The target is a DUF4254 domain-containing protein from Amycolatopsis.

Target sequence: MNNQAVPDASPTTPDELPSALARLTTSLPGLSPSVPQLVLHALWDGLGLARACGLAAARTAPAEWNSRQRNAETVEYLLARELARTAAATSRPLSHRSTTAATEARGTTWAAIVVQAILDFAHTAEPLARTTAETAATWDDQRSFAACVSLFSELAACWRGERPAYQLRYTDTRTSPWWNHPPCF

Starting minibinder: MERRRQIALAYLPVLLEYIDFRTDIYLGDPSSGFSPEEKENAREYLERYRSLARRAREVIRESSR

The predicted pose of the binder on its target:
């Protein structure tokens, strides 16, 4: 038996995605900003769920969601990069939550529920990142969690359609299409 | 070097998910609701994701020495 690098943990199914993200979102306010490694891992897990939700919504109702998912993809990359750059990331390896491909037809109503779960996550994650940056003990955490504040706001803006059909036009912060930024690996 | 390996290990599965999604768009049924422009954009994204995945694998391999 080949060891595919898949953990033994059960993958999250598409039907479970919005509720899993909502449960994670509900847990965020209970995290202490003074324990940035816990904040980091919760935000990393939430970002993974939000990504899976976005892919599922774009597959389900592409006319409504594909362009928003495309814009969100760049923000998701930048978020992952910033979270990986935290000093907190050195204390425990970041992990990937496995998900399964959709096997059932879904409608536009389900896709909208999924997108709302993403919005709720982004809106809850933003202030957590802010307070974590404000209490950071290291410059790396201060910088990286502060960058995540604006990126979670951008993630929400992408899904609200405030960036329709156009990509993030990169600004004085040197934000550009993600492939113009060197990977942190 | 250890930090680069950790990041590559964490992000490689993310890249593989994006590759899988873009492959579906590129090879997907014309009735899927994706426009020809979106399919062409998917090719560009796919090439970039594959390049990053190759780099991530290289970093992981180098760090095992």

All structures here are computer models, and all effects on binding are predicted from them rather than measured.

Problem: What does p.Ile7Val/p.Val14His/p.Phe34Trp do to the starting binder?

Solution: It is expected to enhance affinity, and this candidate becomes the current lead. In the binder's first helix, Val7 keeps isoleucine's contacts with target Ala84, Cys184 and Phe185, while His14 adds a hydrogen bond to target Arg51, which valine only rested against. In the loop, Trp34 covers target Pro62 and Asn66, as phenylalanine did. The added bond or larger ring may help, but their effects cannot be separated.

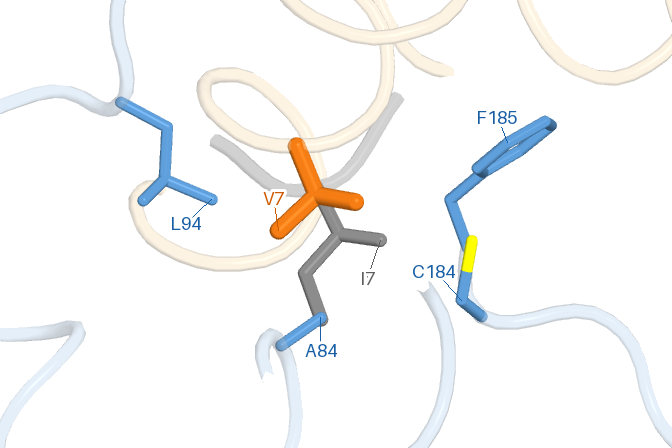
Binder p.Ile7Val, with the old side chain gray, the new one orange, and target Ala84, Leu94, Cys184 and Phe185 blue. Here and below, any dashes link polar atoms that lie close in one sampled model; the discussion ignores those that don't recur across predictions.

Problem: How does p.Arg3Glu/p.Val7Gln compare with the current lead?

Solution: Affinity is expected to fall sharply, and no reliable bound arrangement emerges. Binder Arg3 had hydrogen-bonded to the target backbone at Ala84, Arg85 and Thr86. A negative charge there may be unwelcome, as may a polar glutamine in the nonpolar patch around binder Val7.

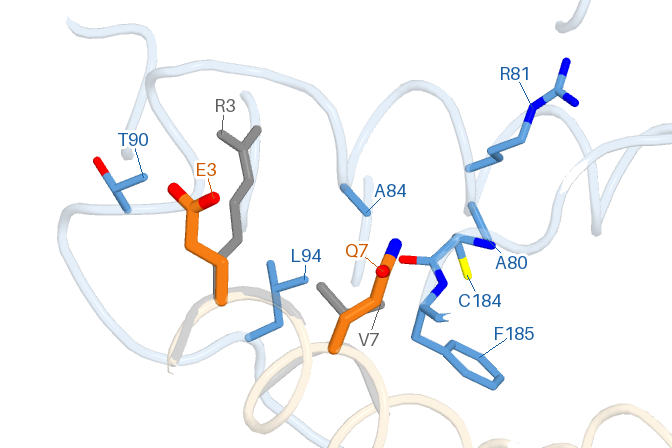
Binder p.Arg3Glu/p.Val7Gln overlaid on the earlier pose, near target Ala84, Thr90 and Phe185.

Problem: What follows from p.Tyr11Arg/p.Glu44Asp/p.Tyr49Asp?

Solution: This candidate is expected to reduce affinity greatly, and its placement is uncertain. Binder Tyr11 had nestled among target Tyr77, Ala80 and Phe185. In the second helix, binder Glu44 touched target Trp179, and binder Tyr49 hydrogen-bonded to target Glu73 and Trp178. Charges replacing rings probably fit poorly, especially an aspartate facing a glutamate.

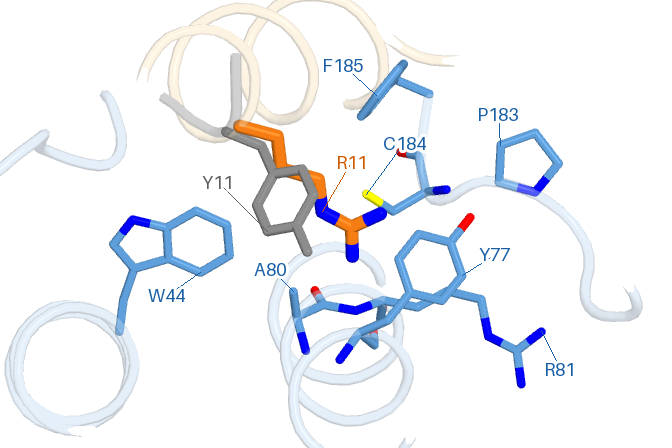
Binder p.Tyr11Arg overlaid on the earlier pose, near target Tyr77, Ala80 and Phe185.

Problem: What is the effect of p.Glu38Tyr/p.Tyr45Met in the second helix?

Solution: Reduced affinity is expected. Binder Tyr38 touches target Asn66 but lacks glutamate's hydrogen bond to it. Binder Met45 keeps target Trp179 and loses target Arg70, perhaps because a flat ring supports arginine better. New contacts from binder Arg3 and Arg4 apparently do not compensate.

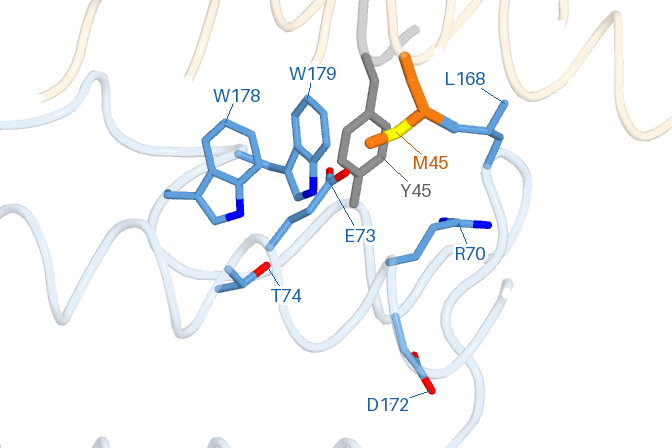
Binder p.Tyr45Met near target Arg70, Glu73 and Trp179.

Problem: How does p.Ala10Thr/p.Arg48Tyr fare?

Solution: It is expected to reduce affinity substantially. Binder Thr10 stays against target Trp44 but trades target Leu94 for Ala84, while binder Tyr48 keeps target Trp179 and loses Trp178. The binder shifts, and its Arg3 gives up backbone bonds and approaches the like-charged target Arg143. A branched side chain may crowd position 10.

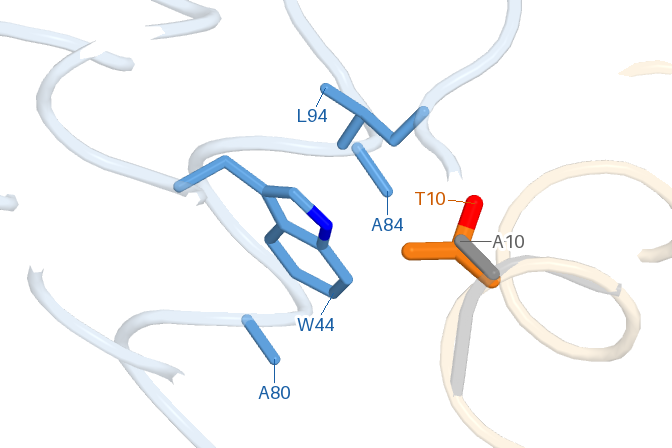
Binder p.Ala10Thr near target Trp44, Ala84 and Leu94, with the old binder overlaid on the new pose.

Problem: What happens with p.Leu9Glu/p.Arg22Gln/p.Ala56Pro?

Solution: A large drop in affinity is expected, with no dependable binding pose. Binder Leu9 had only grazed the target. Binder Gln22 cannot reproduce arginine's salt bridge to target Glu73, and proline may distort the second helix where binder Ala56 met target Phe185.

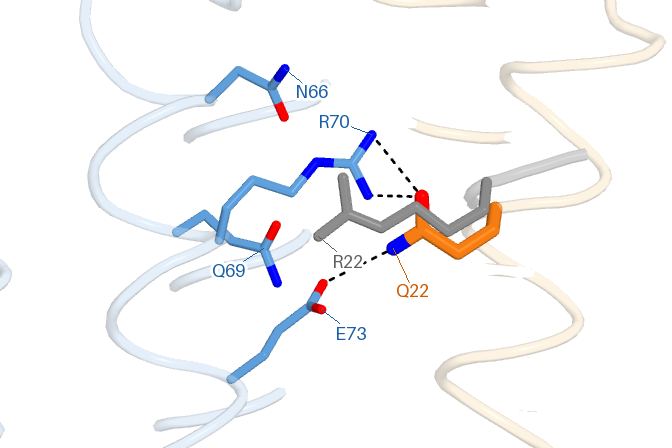
Binder p.Arg22Gln near target Gln69 and Glu73.

Problem: Where does p.Leu9Pro/p.Ile25Val/p.Glu37Asn leave the binder?

Solution: Its affinity is expected to be greatly reduced, and the model cannot place it with confidence. These positions had little or no lasting contact with the target, so contacts do not explain the result. Proline lacks the backbone NH that helices rely on and may disrupt the first helix.

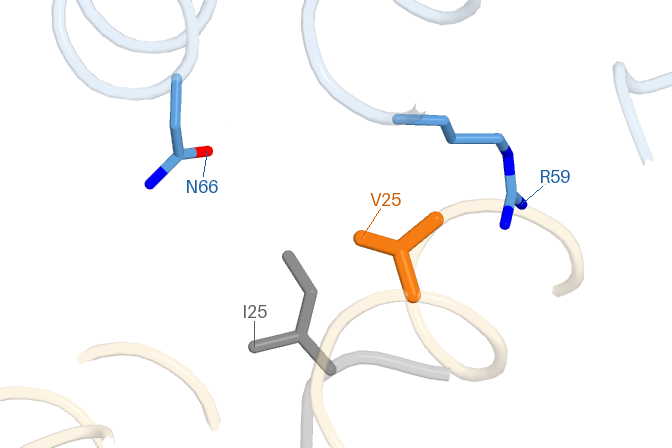
Binder p.Ile25Val overlaid on the earlier pose, near target Arg59 and Asn66.

Problem: What does p.Ala10Leu/p.Leu15His do in the first helix?

Solution: It is expected to reduce affinity markedly. Binder Leu10 adds target Ser95 to alanine's partners, and binder His15 hydrogen-bonds to target Tyr77, whereas Leu15 merely brushed target Phe185. However, binder Val7 loses target Ala84 and Cys184. As with threonine, extra bulk at position 10 may unseat its neighbors.

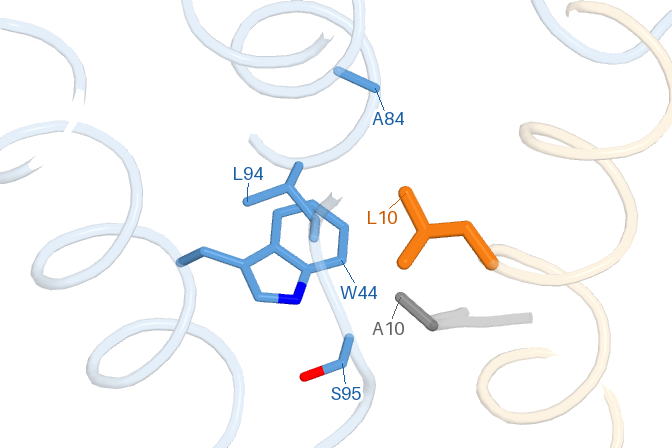
Binder p.Ala10Leu near target Trp44, Leu94 and Ser95.

Problem: How does p.Arg3Ile/p.Arg22Lys compare?

Solution: Enhanced affinity is expected, making this candidate the current lead. Binder Ile3 exchanges arginine's backbone bonds for nonpolar contact with target Ala88. Binder Gln6 now reaches that alanine too, and binder Val7 meets target Arg85. Binder Lys22 drops the bond to target Gln69 but preserves the salt bridge to target Glu73. Closer seating of the helix's start may outweigh the lost hydrogen bonds, which include that from binder His14 to target Arg51.

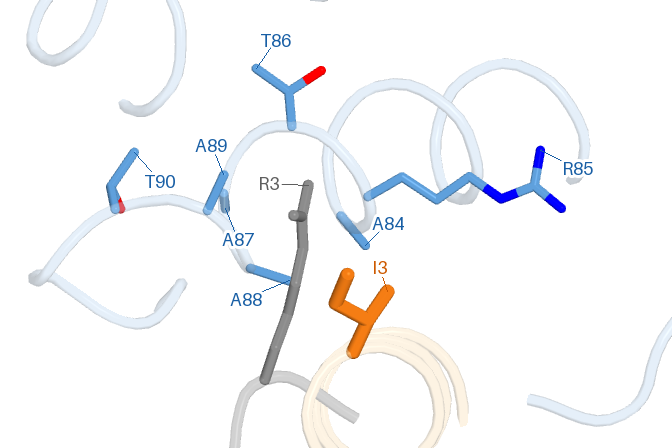
Binder p.Arg3Ile near target Ala84, Arg85 and Ala88.

Problem: What comes of p.Tyr18Met/p.Leu52Ile?

Solution: Affinity is expected to decline steeply. Binder Tyr18 had lain against target Arg51, Leu55 and Glu73 and hydrogen-bonded to target Glu76, whereas methionine retains only Glu73. Binder Ile52 still meets target Phe185, so losing the ring and hydroxyl at position 18 is the likelier cause.

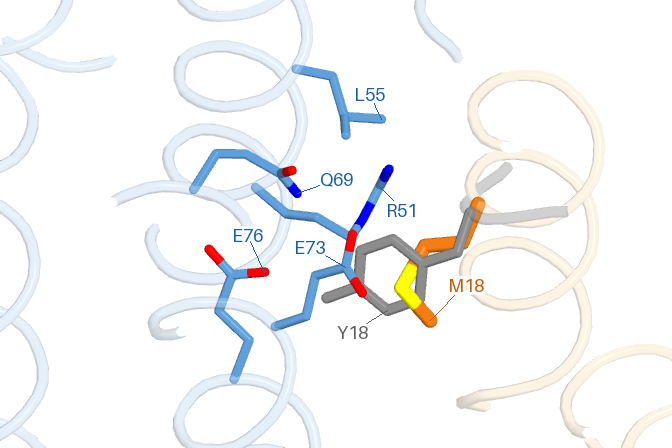
Binder p.Tyr18Met near target Arg51, Leu55, Glu73 and Glu76.

Problem: How does the binder respond to p.Pro13Asp/p.Glu17Asp/p.Arg48Gln?

Solution: A major reduction in affinity is expected, and the docking is unreliable. In the current lead, binder Pro13 rests against target His96, binder Glu17 forms a salt bridge with target Arg51, and binder Arg48 touches target Leu168. Aspartate keeps the charge at position 17 but may be too short.

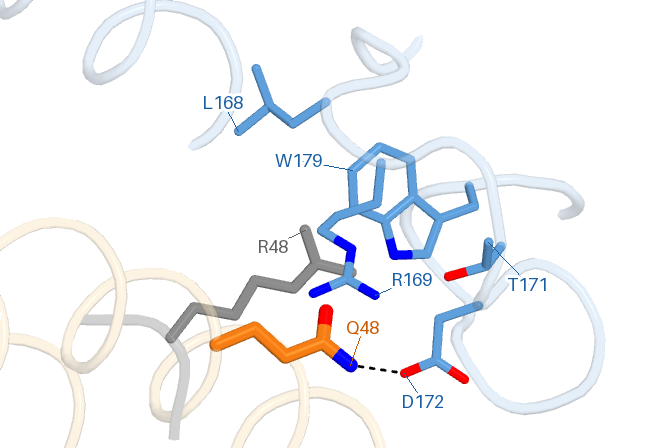
Binder p.Arg48Gln near target Leu168, Thr171 and Asp172.

Problem: What is the outcome of p.Ala10Asp/p.Glu17Val/p.Phe21Gln?

Solution: These mutations are expected to reduce affinity severely, leaving no credible pose. Binder Asp10 brings charge to a site between the hydrophobic target Trp44 and Leu94, and binder Val17 cannot form a salt bridge. Binder Gln21 removes a ring that covered target Leu55, Ala58 and Arg59. Any of these could contribute.

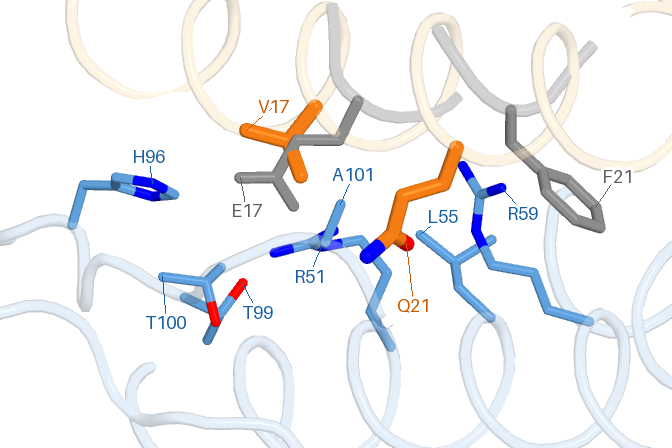
Binder p.Phe21Gln/p.Glu17Val overlaid on the earlier pose, near target Arg51, Leu55 and Arg59.

Problem: What does p.Glu17Ser/p.Ile25Lys/p.Asn41Asp bring?

Solution: Much lower affinity is expected. Binder Lys25 gains a hydrogen bond to target Asn66, and binder Asp41 turns a simple contact with target Arg70 into a salt bridge. Binder Ser17, however, loses the bridge to target Arg51 and only skims target Leu55. That bridge seems to matter more than the new links.

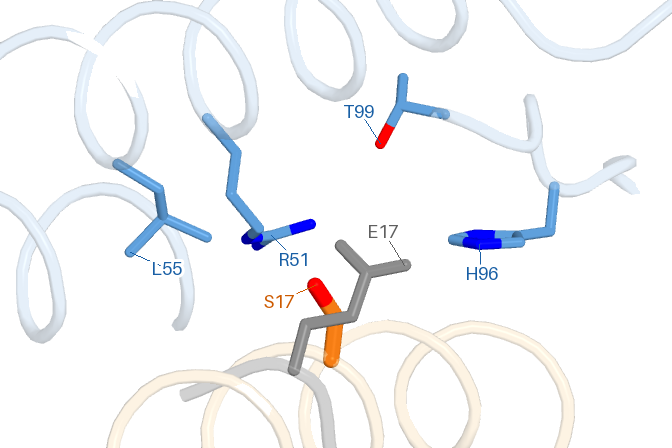
Binder p.Glu17Ser near target Arg51 and Leu55.

Problem: How does p.Gln6Asn/p.Tyr45Leu perform?

Solution: It is expected to reduce affinity. The shorter binder Asn6 loses target Ala88 and just brushes target Ala84. Binder Leu45 keeps target Arg70 but loses target Leu168. Together with the methionine result, this suggests that position 45 benefits from tyrosine's breadth, although neither mutation appears alone.

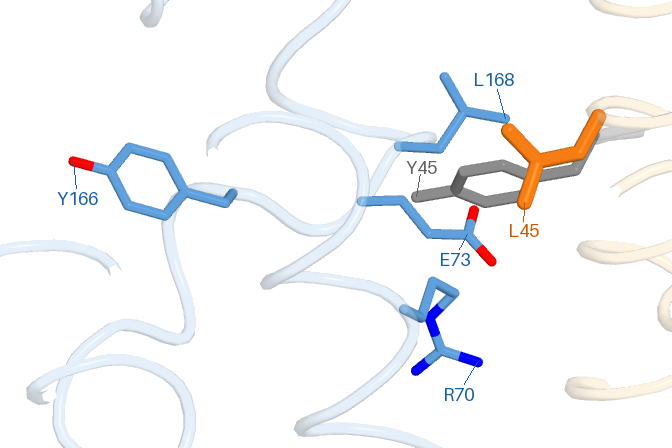
Binder p.Tyr45Leu near target Arg70 and Leu168.

Problem: What does p.Tyr49Lys/p.Val59Trp do in the second helix?

Solution: Affinity is expected to drop heavily, and the binder's position becomes doubtful. Lysine could in principle pair with target Glu73, but it lacks the ring and hydroxyl with which binder Tyr49 engaged that residue. Binder Trp59 also adds bulk where valine was scarcely in reach of target Phe185.

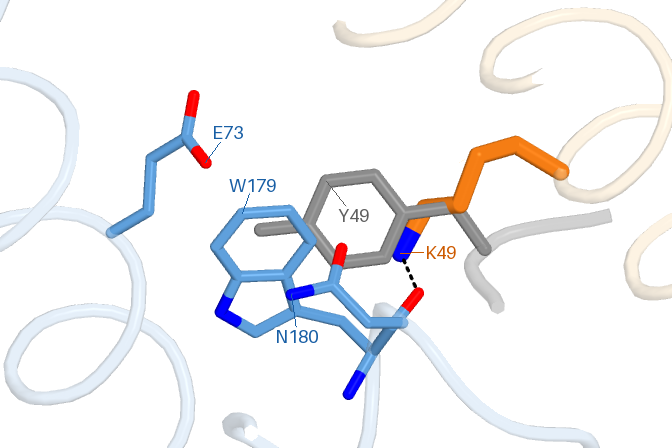
Binder p.Tyr49Lys near target Glu73, Trp179 and Asn180.

Problem: What happens with p.Pro13Asp/p.Glu17Asp when binder Arg48 stays in place?

Solution: This pair is expected to reduce affinity greatly, again without a trustworthy pose. The two aspartates therefore suffice for the predicted loss without p.Arg48Gln. Poorer reach to target Arg51, lost proline contact with target His96, or repulsion between acids one helical turn apart could be responsible.

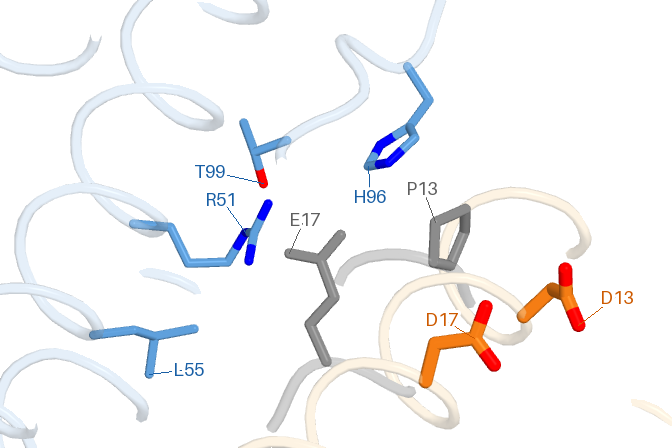
Binder p.Glu17Asp/p.Pro13Asp overlaid on the earlier pose, near target Arg51 and His96.

Problem: How does p.Glu17Ile/p.Phe21Met measure up?

Solution: Far lower affinity is expected, and no convincing complex forms in the model. Binder Ile17 offers no charge to target Arg51. Binder Met21 is hydrophobic but may cover target Leu55, Ala58 and Arg59 less well than a flat ring.

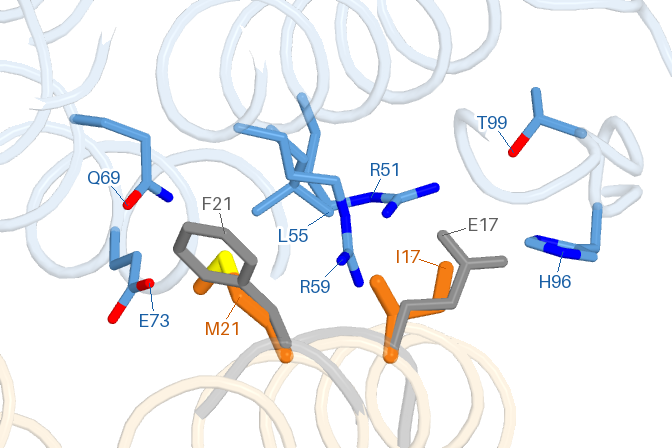
Binder p.Phe21Met/p.Glu17Ile overlaid on the earlier pose, near target Arg51, Leu55 and Arg59.

Problem: What results from p.Tyr11Trp/p.Tyr18Ile/p.Arg48Ile?

Solution: The candidate is expected to reduce affinity drastically, and its pose is unresolved. Binder Trp11 may be too large for tyrosine's niche beside target Tyr77, Ala80 and Phe185. Binder Ile18, like methionine, lacks a hydroxyl for target Glu76, and binder Ile48 may fall short of target Leu168.

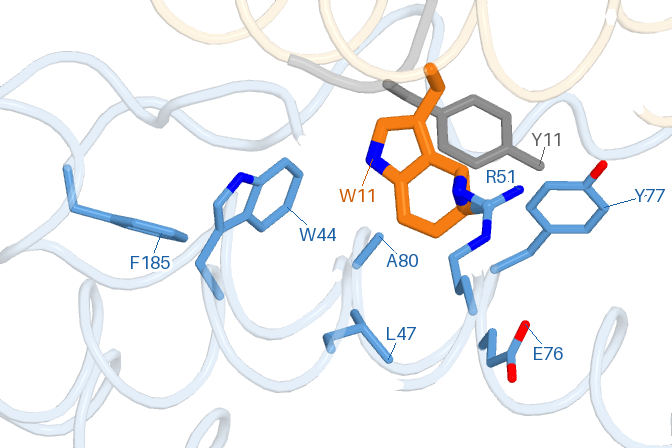
Binder p.Tyr11Trp near target Tyr77, Ala80 and Phe185.

The best design overall carries p.Arg3Ile/p.Ile7Val/p.Val14His/p.Arg22Lys/p.Phe34Trp. It has a confidently modelled interface and is expected to enhance affinity greatly over the start.

Final sequence: MEIRRQVALAYLPHLLEYIDFKTDIYLGDPSSGWSPEEKENAREYLERYRSLARRAREVIRESSR

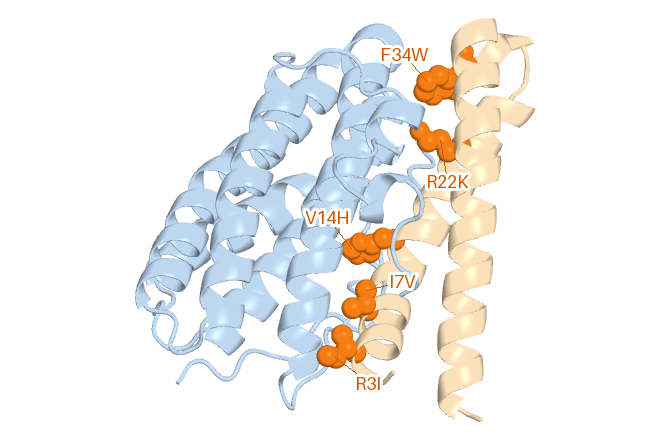
The final complex, with the target pale blue, the binder pale orange and the mutated side chains as orange spheres.

Because mutations come in groups, the preferences at single positions are inferences. The predictions favor a binder whose first helix carries most of the interface. It begins with nonpolar Ile3 at target Ala88, Val7 at target Ala84 and Phe185, and a small Ala10 between target Trp44 and Leu94. Further along, binder Tyr11 sits by target Tyr77, binder His14 by target Trp44 and Arg51, binder Tyr18 by target Glu76, and binder Phe21 by target Leu55. Charges pair binder Glu17 with target Arg51, binder Lys22 with target Glu73, and binder Asp24 with target Arg59.

Beyond that helix, the predictions favor aromatic binder residues: Trp34 over target Pro62, Tyr45 against target Arg70 and Leu168, and Tyr49 at target Glu73. They disfavor enlarging binder Ala10, shortening or neutralizing its Glu17, replacing its interface rings with nonaromatic side chains, and introducing prolines into its helices.